# Side-chain replacements in a nanobody against an RNA polymerase alpha domain

The starting design is a nanobody (VHH) that has no reliably modeled position on its target, the C-terminal domain of the RNA polymerase alpha chain from an unclassified Lachnospiraceae bacterium. All structures and effects on binding described here are computed, and none has been tested experimentally.

Target sequence: MINLNENVTREMNKYLDGITIEDIIIILHQNKKTFHYQVMLTNEQLKQDIEVLDLSTRAYNCLKRGGYHNLGSLVNGVYTKNGESSKRQLKRIHNLGANSADEILIKLMNYQFMNLPNSRKKAYMDNILKMNFEVI

Starting nanobody sequence: EVQLVESGGGLVQPGGSLRLSCVGSGRTFSILYVGWYRQAPGQEPEFLARIFDDIVLRYADSVKGRFTISRDLAKSTVYLQMDYLKPEDTAVYYCNAKDLDTWEIAWGQGTQVTVSS

Here is the predicted structure of the unmutated complex.
Amino acid sequence: MINLNENVTREMNKYLDGITIEDIIIILHQNKKTFHYQVMLTNEQLKQDIEVLDLSTRAYNCLKRGGYHNLGSLVNGVYTKNGESSKRQLKRIHNLGANSADEILIKLMNYQFMNLPNSRKKAYMDNILKMNFEVI
Amino acid sequence: EVQLVESGGGLVQPGGSLRLSCVGSGRTFSILYVGWYRQAPGQEPEFLARIFDDIVLRYADSVKGRFTISRDLAKSTVYLQMDYLKPEDTAVYYCNAKDLDTWEIAWGQGTQVTVSS
Repeated sequence: MINLNENVTREMNKYLDGITIEDIIIILHQNKKTFHYQVMLTNEQLKQDIEVLDLSTRAYNCLKRGGYHNLGSLVNGVYTKNGESSKRQLKRIHNLGANSADEILIKLMNYQFMNLPNSRKKAYMDNILKMNFEVI
Repeated sequence: EVQLVESGGGLVQPGGSLRLSCVGSGRTFSILYVGWYRQAPGQEPEFLARIFDDIVLRYADSVKGRFTISRDLAKSTVYLQMDYLKPEDTAVYYCNAKDLDTWEIAWGQGTQVTVSS
């Protein structure tokens, strides 16, 4: 069970026209696929401590012990190495399992969504749908 | 263009059952993402259940355990089996479908369900 921010997820779901983030996750899981997203963070955002992601204690501690203290190190460490499977890169971190990897990726998406201007949120969510349904 | 027709509504006593059908028609019937909703007079529409292909995704808490969504792909039909009906279930019931290739949404016209002694 992925630990989702209920308020943020509810806001994101408003842009999905009846589809929910939870539905997408279930469908991908049944098809043995991983969630896909695009992260476009500003330089100021990349300097933020990973605390801003509101991670579970387990995920937070795994990242901190792995040397991932800010969003920039997290994104550079997993995103650029693996344009196709950030989840697999995250799972290489000591004691970080599949559920924590999913949590981290979803909460990165949550953070970016909340920091987008309202005028950009629909396009962002449309791209999330397209990226994830292309692999199914 | 996909068109949807609901059927199976009617008058039923409390504790009874009904099976609603959502039948798709049109050029190409590939209804993959189908939901059921209901609306009572003066109320906002309420989500009830959703299915993708043959995967049941979710039930609303208000109907979990009493309602069952299912699909017969050969008949281009999605069903809502409603058991242990209560007067609070009285509403017009709607299905919708989203075609994930075209992103178009279709709604049915609705079917009335009345639960009364």

Residues are numbered sequentially along each chain, without an antibody numbering scheme. Every replacement is made in the nanobody, and each design is built on and compared with the reference, meaning the best design up to that point.

## R50I

Replacing Arg50 in CDR2 with isoleucine gives a design that ranks worse than the starting nanobody. A long, positively charged side chain becomes a compact hydrophobic one. Neither molecule is placed on the target with confidence, so no particular contact can account for the difference.

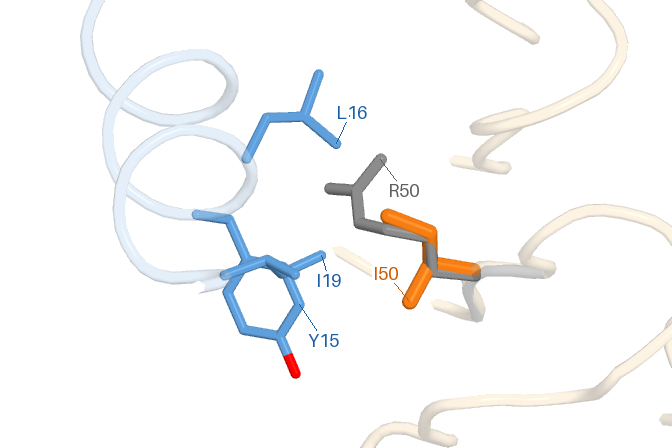
R50I near target Tyr15, Leu16 and Ile19, with the old binder laid onto the new pose and, as in all close-ups, the old side chain gray, the new one orange and target residues blue. In every panel, a dashed line is a polar contact in that particular model; the description keeps to bonds found in a majority of the models.

## R58Q

R58Q, also in CDR2, comes out behind in the prediction. Glutamine can still form hydrogen bonds but lacks the charge and reach of arginine. The binding mode remains uncertain, and the starting design stays the reference.

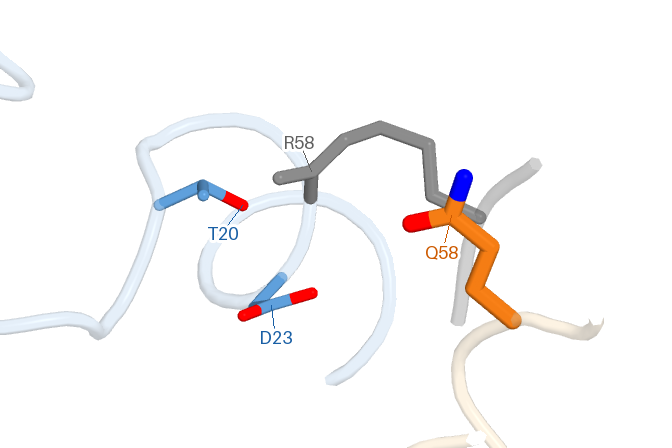
R58Q with target Thr20 and Asp23.

## F52I

Isoleucine in place of CDR2 Phe52 is computed to be unfavorable. The position stays hydrophobic while trading a flat ring for a smaller, branched side chain. Size or shape may matter here, although there is no dependable pose to support that reading.

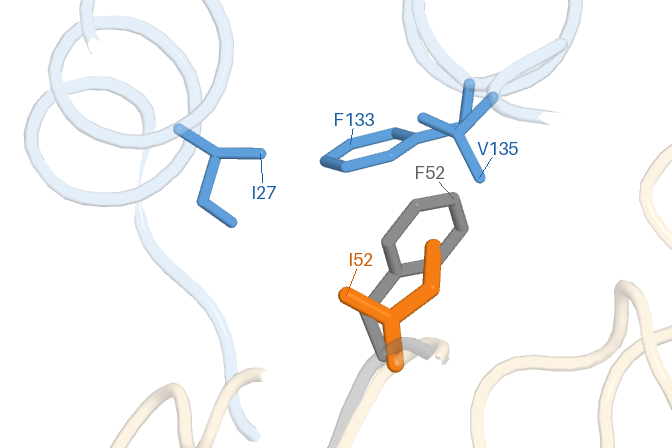
F52I near target Ile27, Phe133 and Val135, with the old binder laid onto the new pose.

## Y33D/F52L

The combination Y33D/F52L is a predicted loss. It removes aromatic rings from both CDR1 and CDR2, leaving a short acid at position 33 and an aliphatic side chain at position 52. The placement is again unresolved, and the effects of the two replacements cannot be separated.

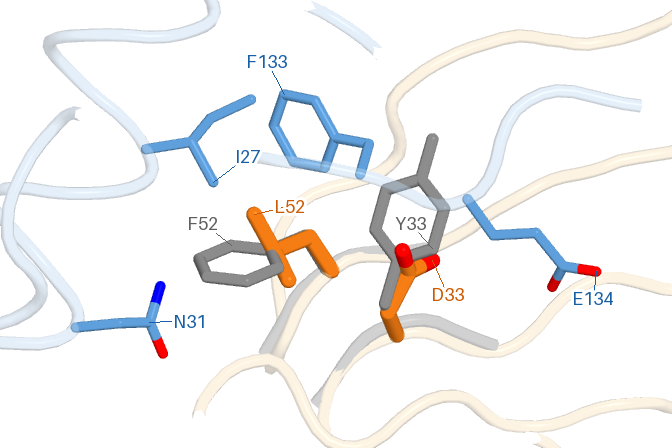
Y33D/F52L near target Ile27, Asn31, Phe133 and Glu134, with the old binder laid onto the new pose.

## Y33M/R50Y

With methionine at CDR1 position 33 and tyrosine at CDR2 position 50, the nanobody ranks worse. Position 33 loses its ring and hydroxyl, while position 50 acquires both and gives up its charge. No trustworthy interface emerges to explain the result.

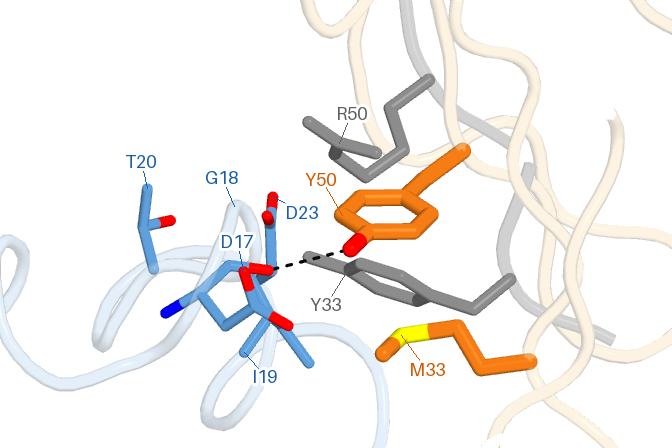
Y33M/R50Y with target Asp17, Gly18, Ile19, Thr20 and Asp23.

## L100A

Shortening Leu100 in CDR3 to alanine comes out ahead in the prediction, and this design becomes the reference. The nanobody now adopts a pose clear enough for its contacts to be read, yet Ala100 itself has no persistent contact with the target. The benefit may be indirect: a smaller side chain could let the loop settle differently or remove bulk that hinders docking.

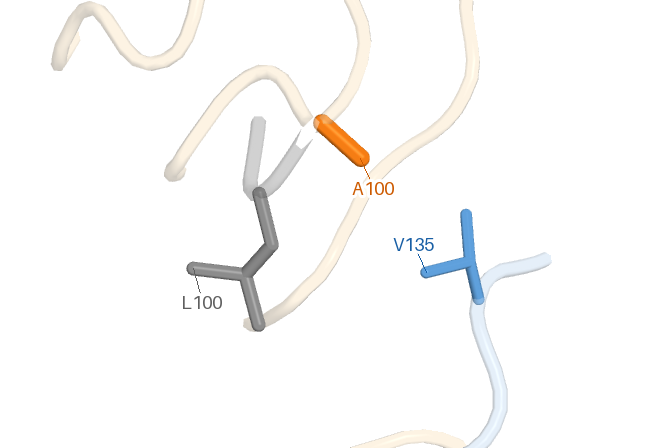
L100A near target Val135, with the old binder laid onto the new pose.

## I31Y

I31Y in CDR1 is a large predicted loss against the L100A reference. Ile31 makes no consistent contact with the target, but with tyrosine in its place the pose becomes uncertain again. No lost contact of Ile31 explains this. The larger ring might crowd its surroundings or alter the conformation of the loop.

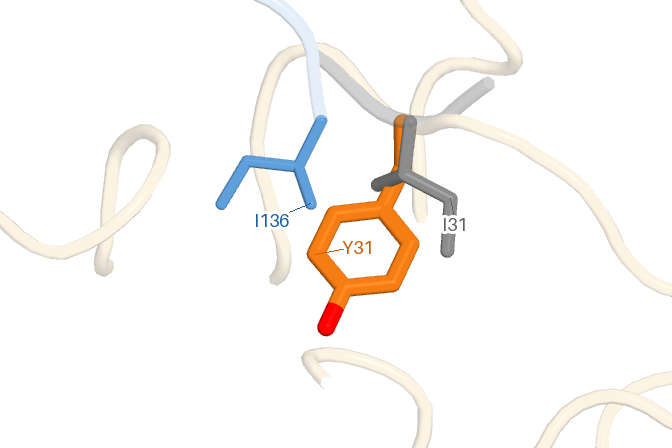
I31Y near target Ile136, with the variant laid onto the earlier design's pose.

## W103R

Arginine at CDR3 position 103 ranks far worse than the original tryptophan. In the reference, Trp103 lies against target Leu129 and Lys130, where its broad indole ring suits both the leucine and the hydrocarbon stem of the lysine. The variant has no well-defined pose. Arginine probably covers this surface poorly, and it would also bring a positive charge toward target Lys130.

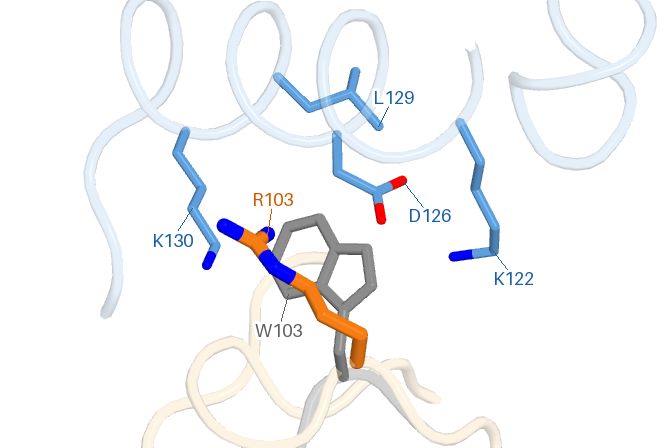
W103R near target Lys122, Asp126, Leu129 and Lys130, with the variant laid onto the earlier design's pose.

## Y33R

Y33R in CDR1 is computed to be strongly unfavorable. Tyr33 only grazes target Asp17 in the reference, and although arginine could in principle pair with that acid, the model no longer settles on a binding mode. Aspartate and methionine at position 33 also belong to designs that fall behind, each alongside another replacement. The tyrosine may therefore contribute more, perhaps through its shape, than its marginal contact suggests.

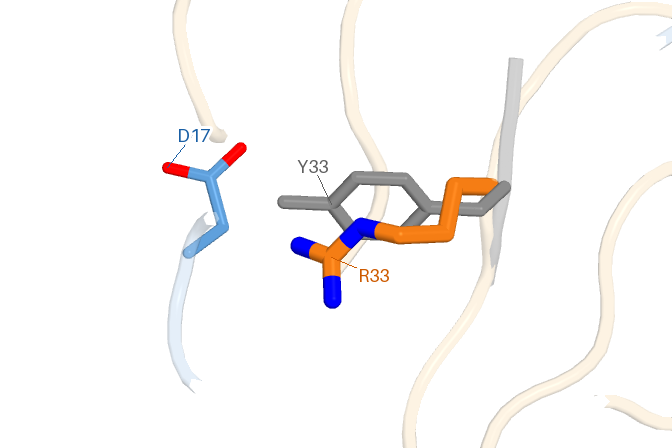
Y33R near target Asp17, with the variant laid onto the earlier design's pose.

## R50I/I105V

Combining R50I in CDR2 with I105V in CDR3 yields a large predicted gain, and both replacements are carried forward with L100A. The pose shifts, although each position keeps its partner: residue 50 rests on target Ile19 and residue 105 on target Asp17, before and after.

Isoleucine is a natural match for the hydrophobic Ile19, and valine is one carbon smaller than the side chain it replaces, so together they may allow a closer fit. Neither can be credited individually. R50I alone ranks worse in the starting design, so any benefit it brings appears to depend on Ala100, Val105 or both.

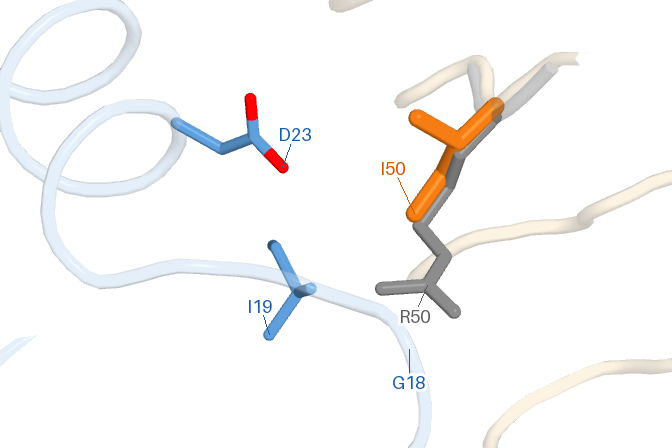
R50I with target Gly18, Ile19 and Asp23, with the old binder laid onto the new pose.

## I50R/F52I

Restoring Arg50 while replacing Phe52 with isoleucine puts the design far behind the new reference in the prediction. In that reference, Ile50 meets target Ile19, and the Phe52 ring nestles against target Ile27 and Phe133. The variant cannot be positioned reliably.

Both CDR2 replacements plausibly disturb this hydrophobic packing, one by adding a charge and the other by removing a ring, and their shares are unknown. A role for the ring is consistent with the earlier losses for F52I and Y33D/F52L.

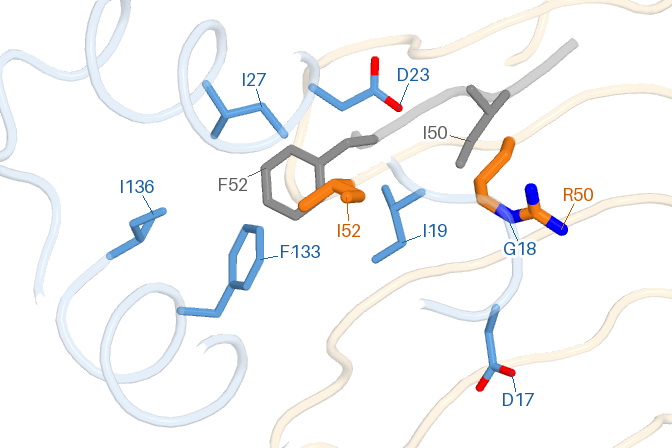
I50R/F52I with target Asp17, Gly18, Ile19, Asp23, Ile27, Phe133 and Ile136.

## K98Q/W103D

The CDR3 pair K98Q/W103D ranks far worse. In the reference, Lys98 forms a salt bridge with target Asp17 while lying close to the like charge of target Lys122, and Trp103 covers target Leu129 and Lys130. The variant lacks a credible pose.

Glutamine would relieve the repulsion but forfeit the salt bridge. Aspartate might be attracted to target Lys130, but it offers little surface for the leucine. Because W103R alone is already a large predicted loss, removing the tryptophan may be sufficient explanation, and the value of Lys98 remains unsettled.

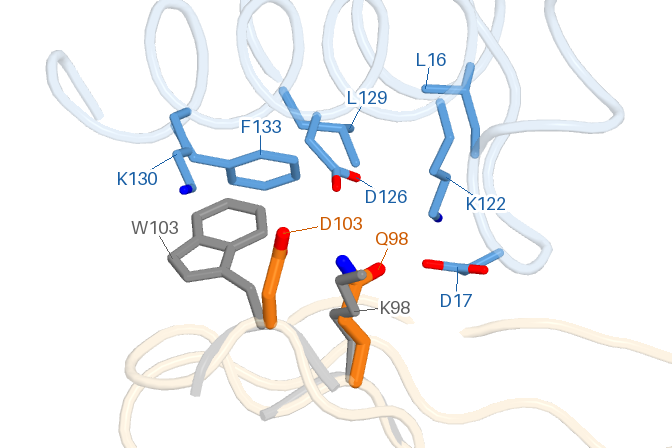
K98Q/W103D near target Asp17, Lys122, Asp126, Leu129, Lys130 and Phe133, with the variant laid onto the earlier design's pose.

## F29S

Serine in place of CDR1 Phe29 is computed to be favorable and is kept in the reference. Neither side chain is in lasting contact with the target, and the differences appear elsewhere. Nanobody Tyr33 gains packing against target Phe133, CDR2 Leu57 reaches target Ile26, and Lys98 is no longer close to target Lys122.

A small polar residue at position 29 may let CDR1 rearrange so that the nanobody seats itself better. The added hydrophobic contacts and reduced charge repulsion both fit the predicted gain.

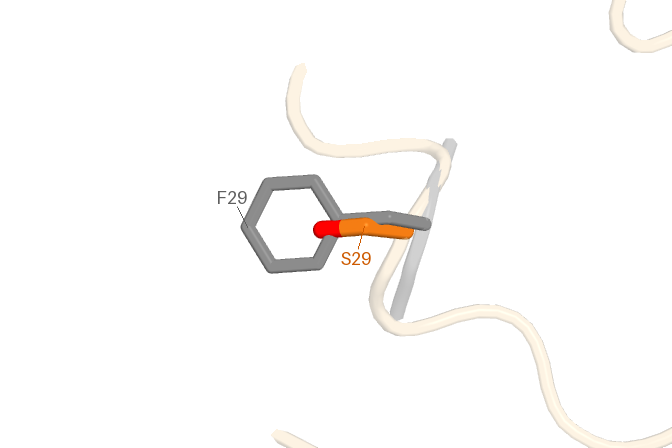
F29S, with no target residue close enough to be drawn.

## W103L

W103L in CDR3 produces a large predicted loss, though the pose is still interpretable. Whereas Trp103 spans target Leu129 and Lys130, Leu103 instead touches target Asp126, an acidic partner poorly suited to it. Elsewhere, nanobody Leu57 picks up a contact with target Ile19, but Tyr33 loses target Phe133 and Lys98 moves back toward target Lys122.

Hydrophobic character alone thus seems insufficient. Taken with the arginine and aspartate variants, this suggests that the breadth of the indole ring helps hold the interface in place.

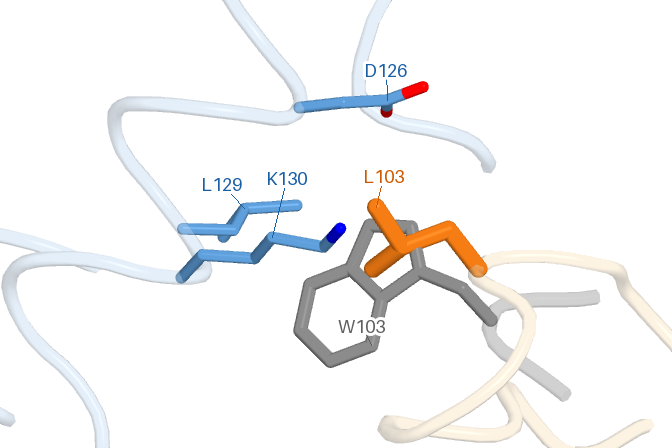
W103L with target Asp126, Leu129 and Lys130.

## I55K/R58Y

The CDR2 replacements I55K/R58Y come out far behind in the prediction. In the reference, Ile55 leans on target Gln30, while Arg58 donates a hydrogen bond to the backbone of target Gly18 and forms a salt bridge with target Asp23. The variant's position on the target is uncertain.

Tyrosine cannot reproduce the charge pairing, and lysine substitutes a flexible, charged side chain for a compact packing group. Either could be responsible, although the earlier loss with R58Q also points to a preference for arginine at position 58.

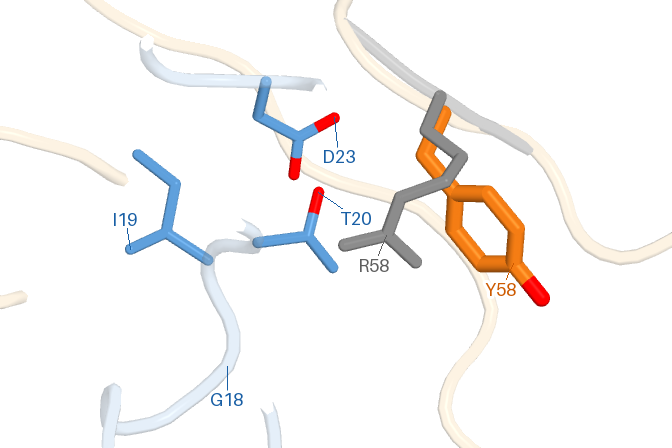
R58Y near target Gly18, Ile19, Thr20 and Asp23, with the variant laid onto the earlier design's pose.

## The final design and the preferences of the target

The best design overall carries F29S/R50I/L100A/I105V. It ranks far better than the starting nanobody, and its interface is predicted with moderate confidence.

Final nanobody sequence: EVQLVESGGGLVQPGGSLRLSCVGSGRTSSILYVGWYRQAPGQEPEFLAIIFDDIVLRYADSVKGRFTISRDLAKSTVYLQMDYLKPEDTAVYYCNAKDADTWEVAWGQGTQVTVSS

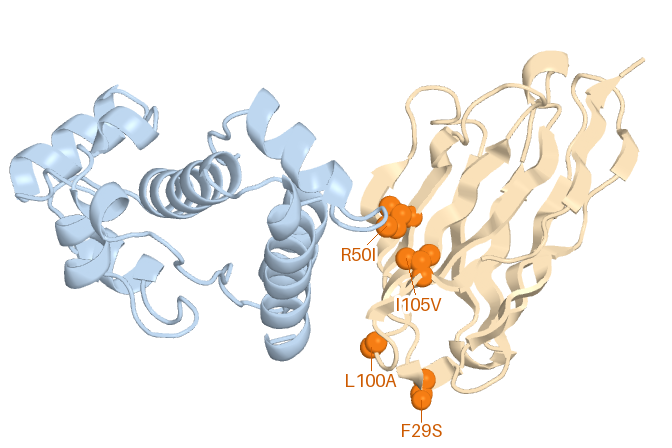
The whole final complex, with the target pale blue, the binder pale orange and the side chains that differ from the start shown as orange spheres.

The predictions favor a binder that covers the target's hydrophobic helical surfaces with aromatic and aliphatic side chains. Nanobody Trp103 lies on target Leu129 and Lys130, and Phe52 on target Ile27, Phe133 and Ile136. Tyr33 packs against target Ile19 and Phe133 while hydrogen bonding to the backbone of target Leu16 and Asp17. Around these rings, Leu32 meets target Phe133, Ile50 meets Ile19, Ile55 meets Gln30, and Leu57 lies along Asp23, Ile26 and Ile27. The individual contributions of these aliphatic residues to the final interface are not established.

Positive charge appears best placed where a target acid can pair with it. Nanobody Arg58 engages target Asp23 and the Gly18 backbone, and Lys98 pairs with target Asp17, preferably at a distance from target Lys122. Val105 also rests against that aspartate.

The predictions further favor small side chains at nanobody positions 29 and 100, outside the direct contacts, and Ile50 together with Val105 once Ala100 is present. They argue against a bulky ring at position 31, removal of the charge at position 58, and charged or aliphatic substitutes for the aromatic residues at positions 33, 52 and 103.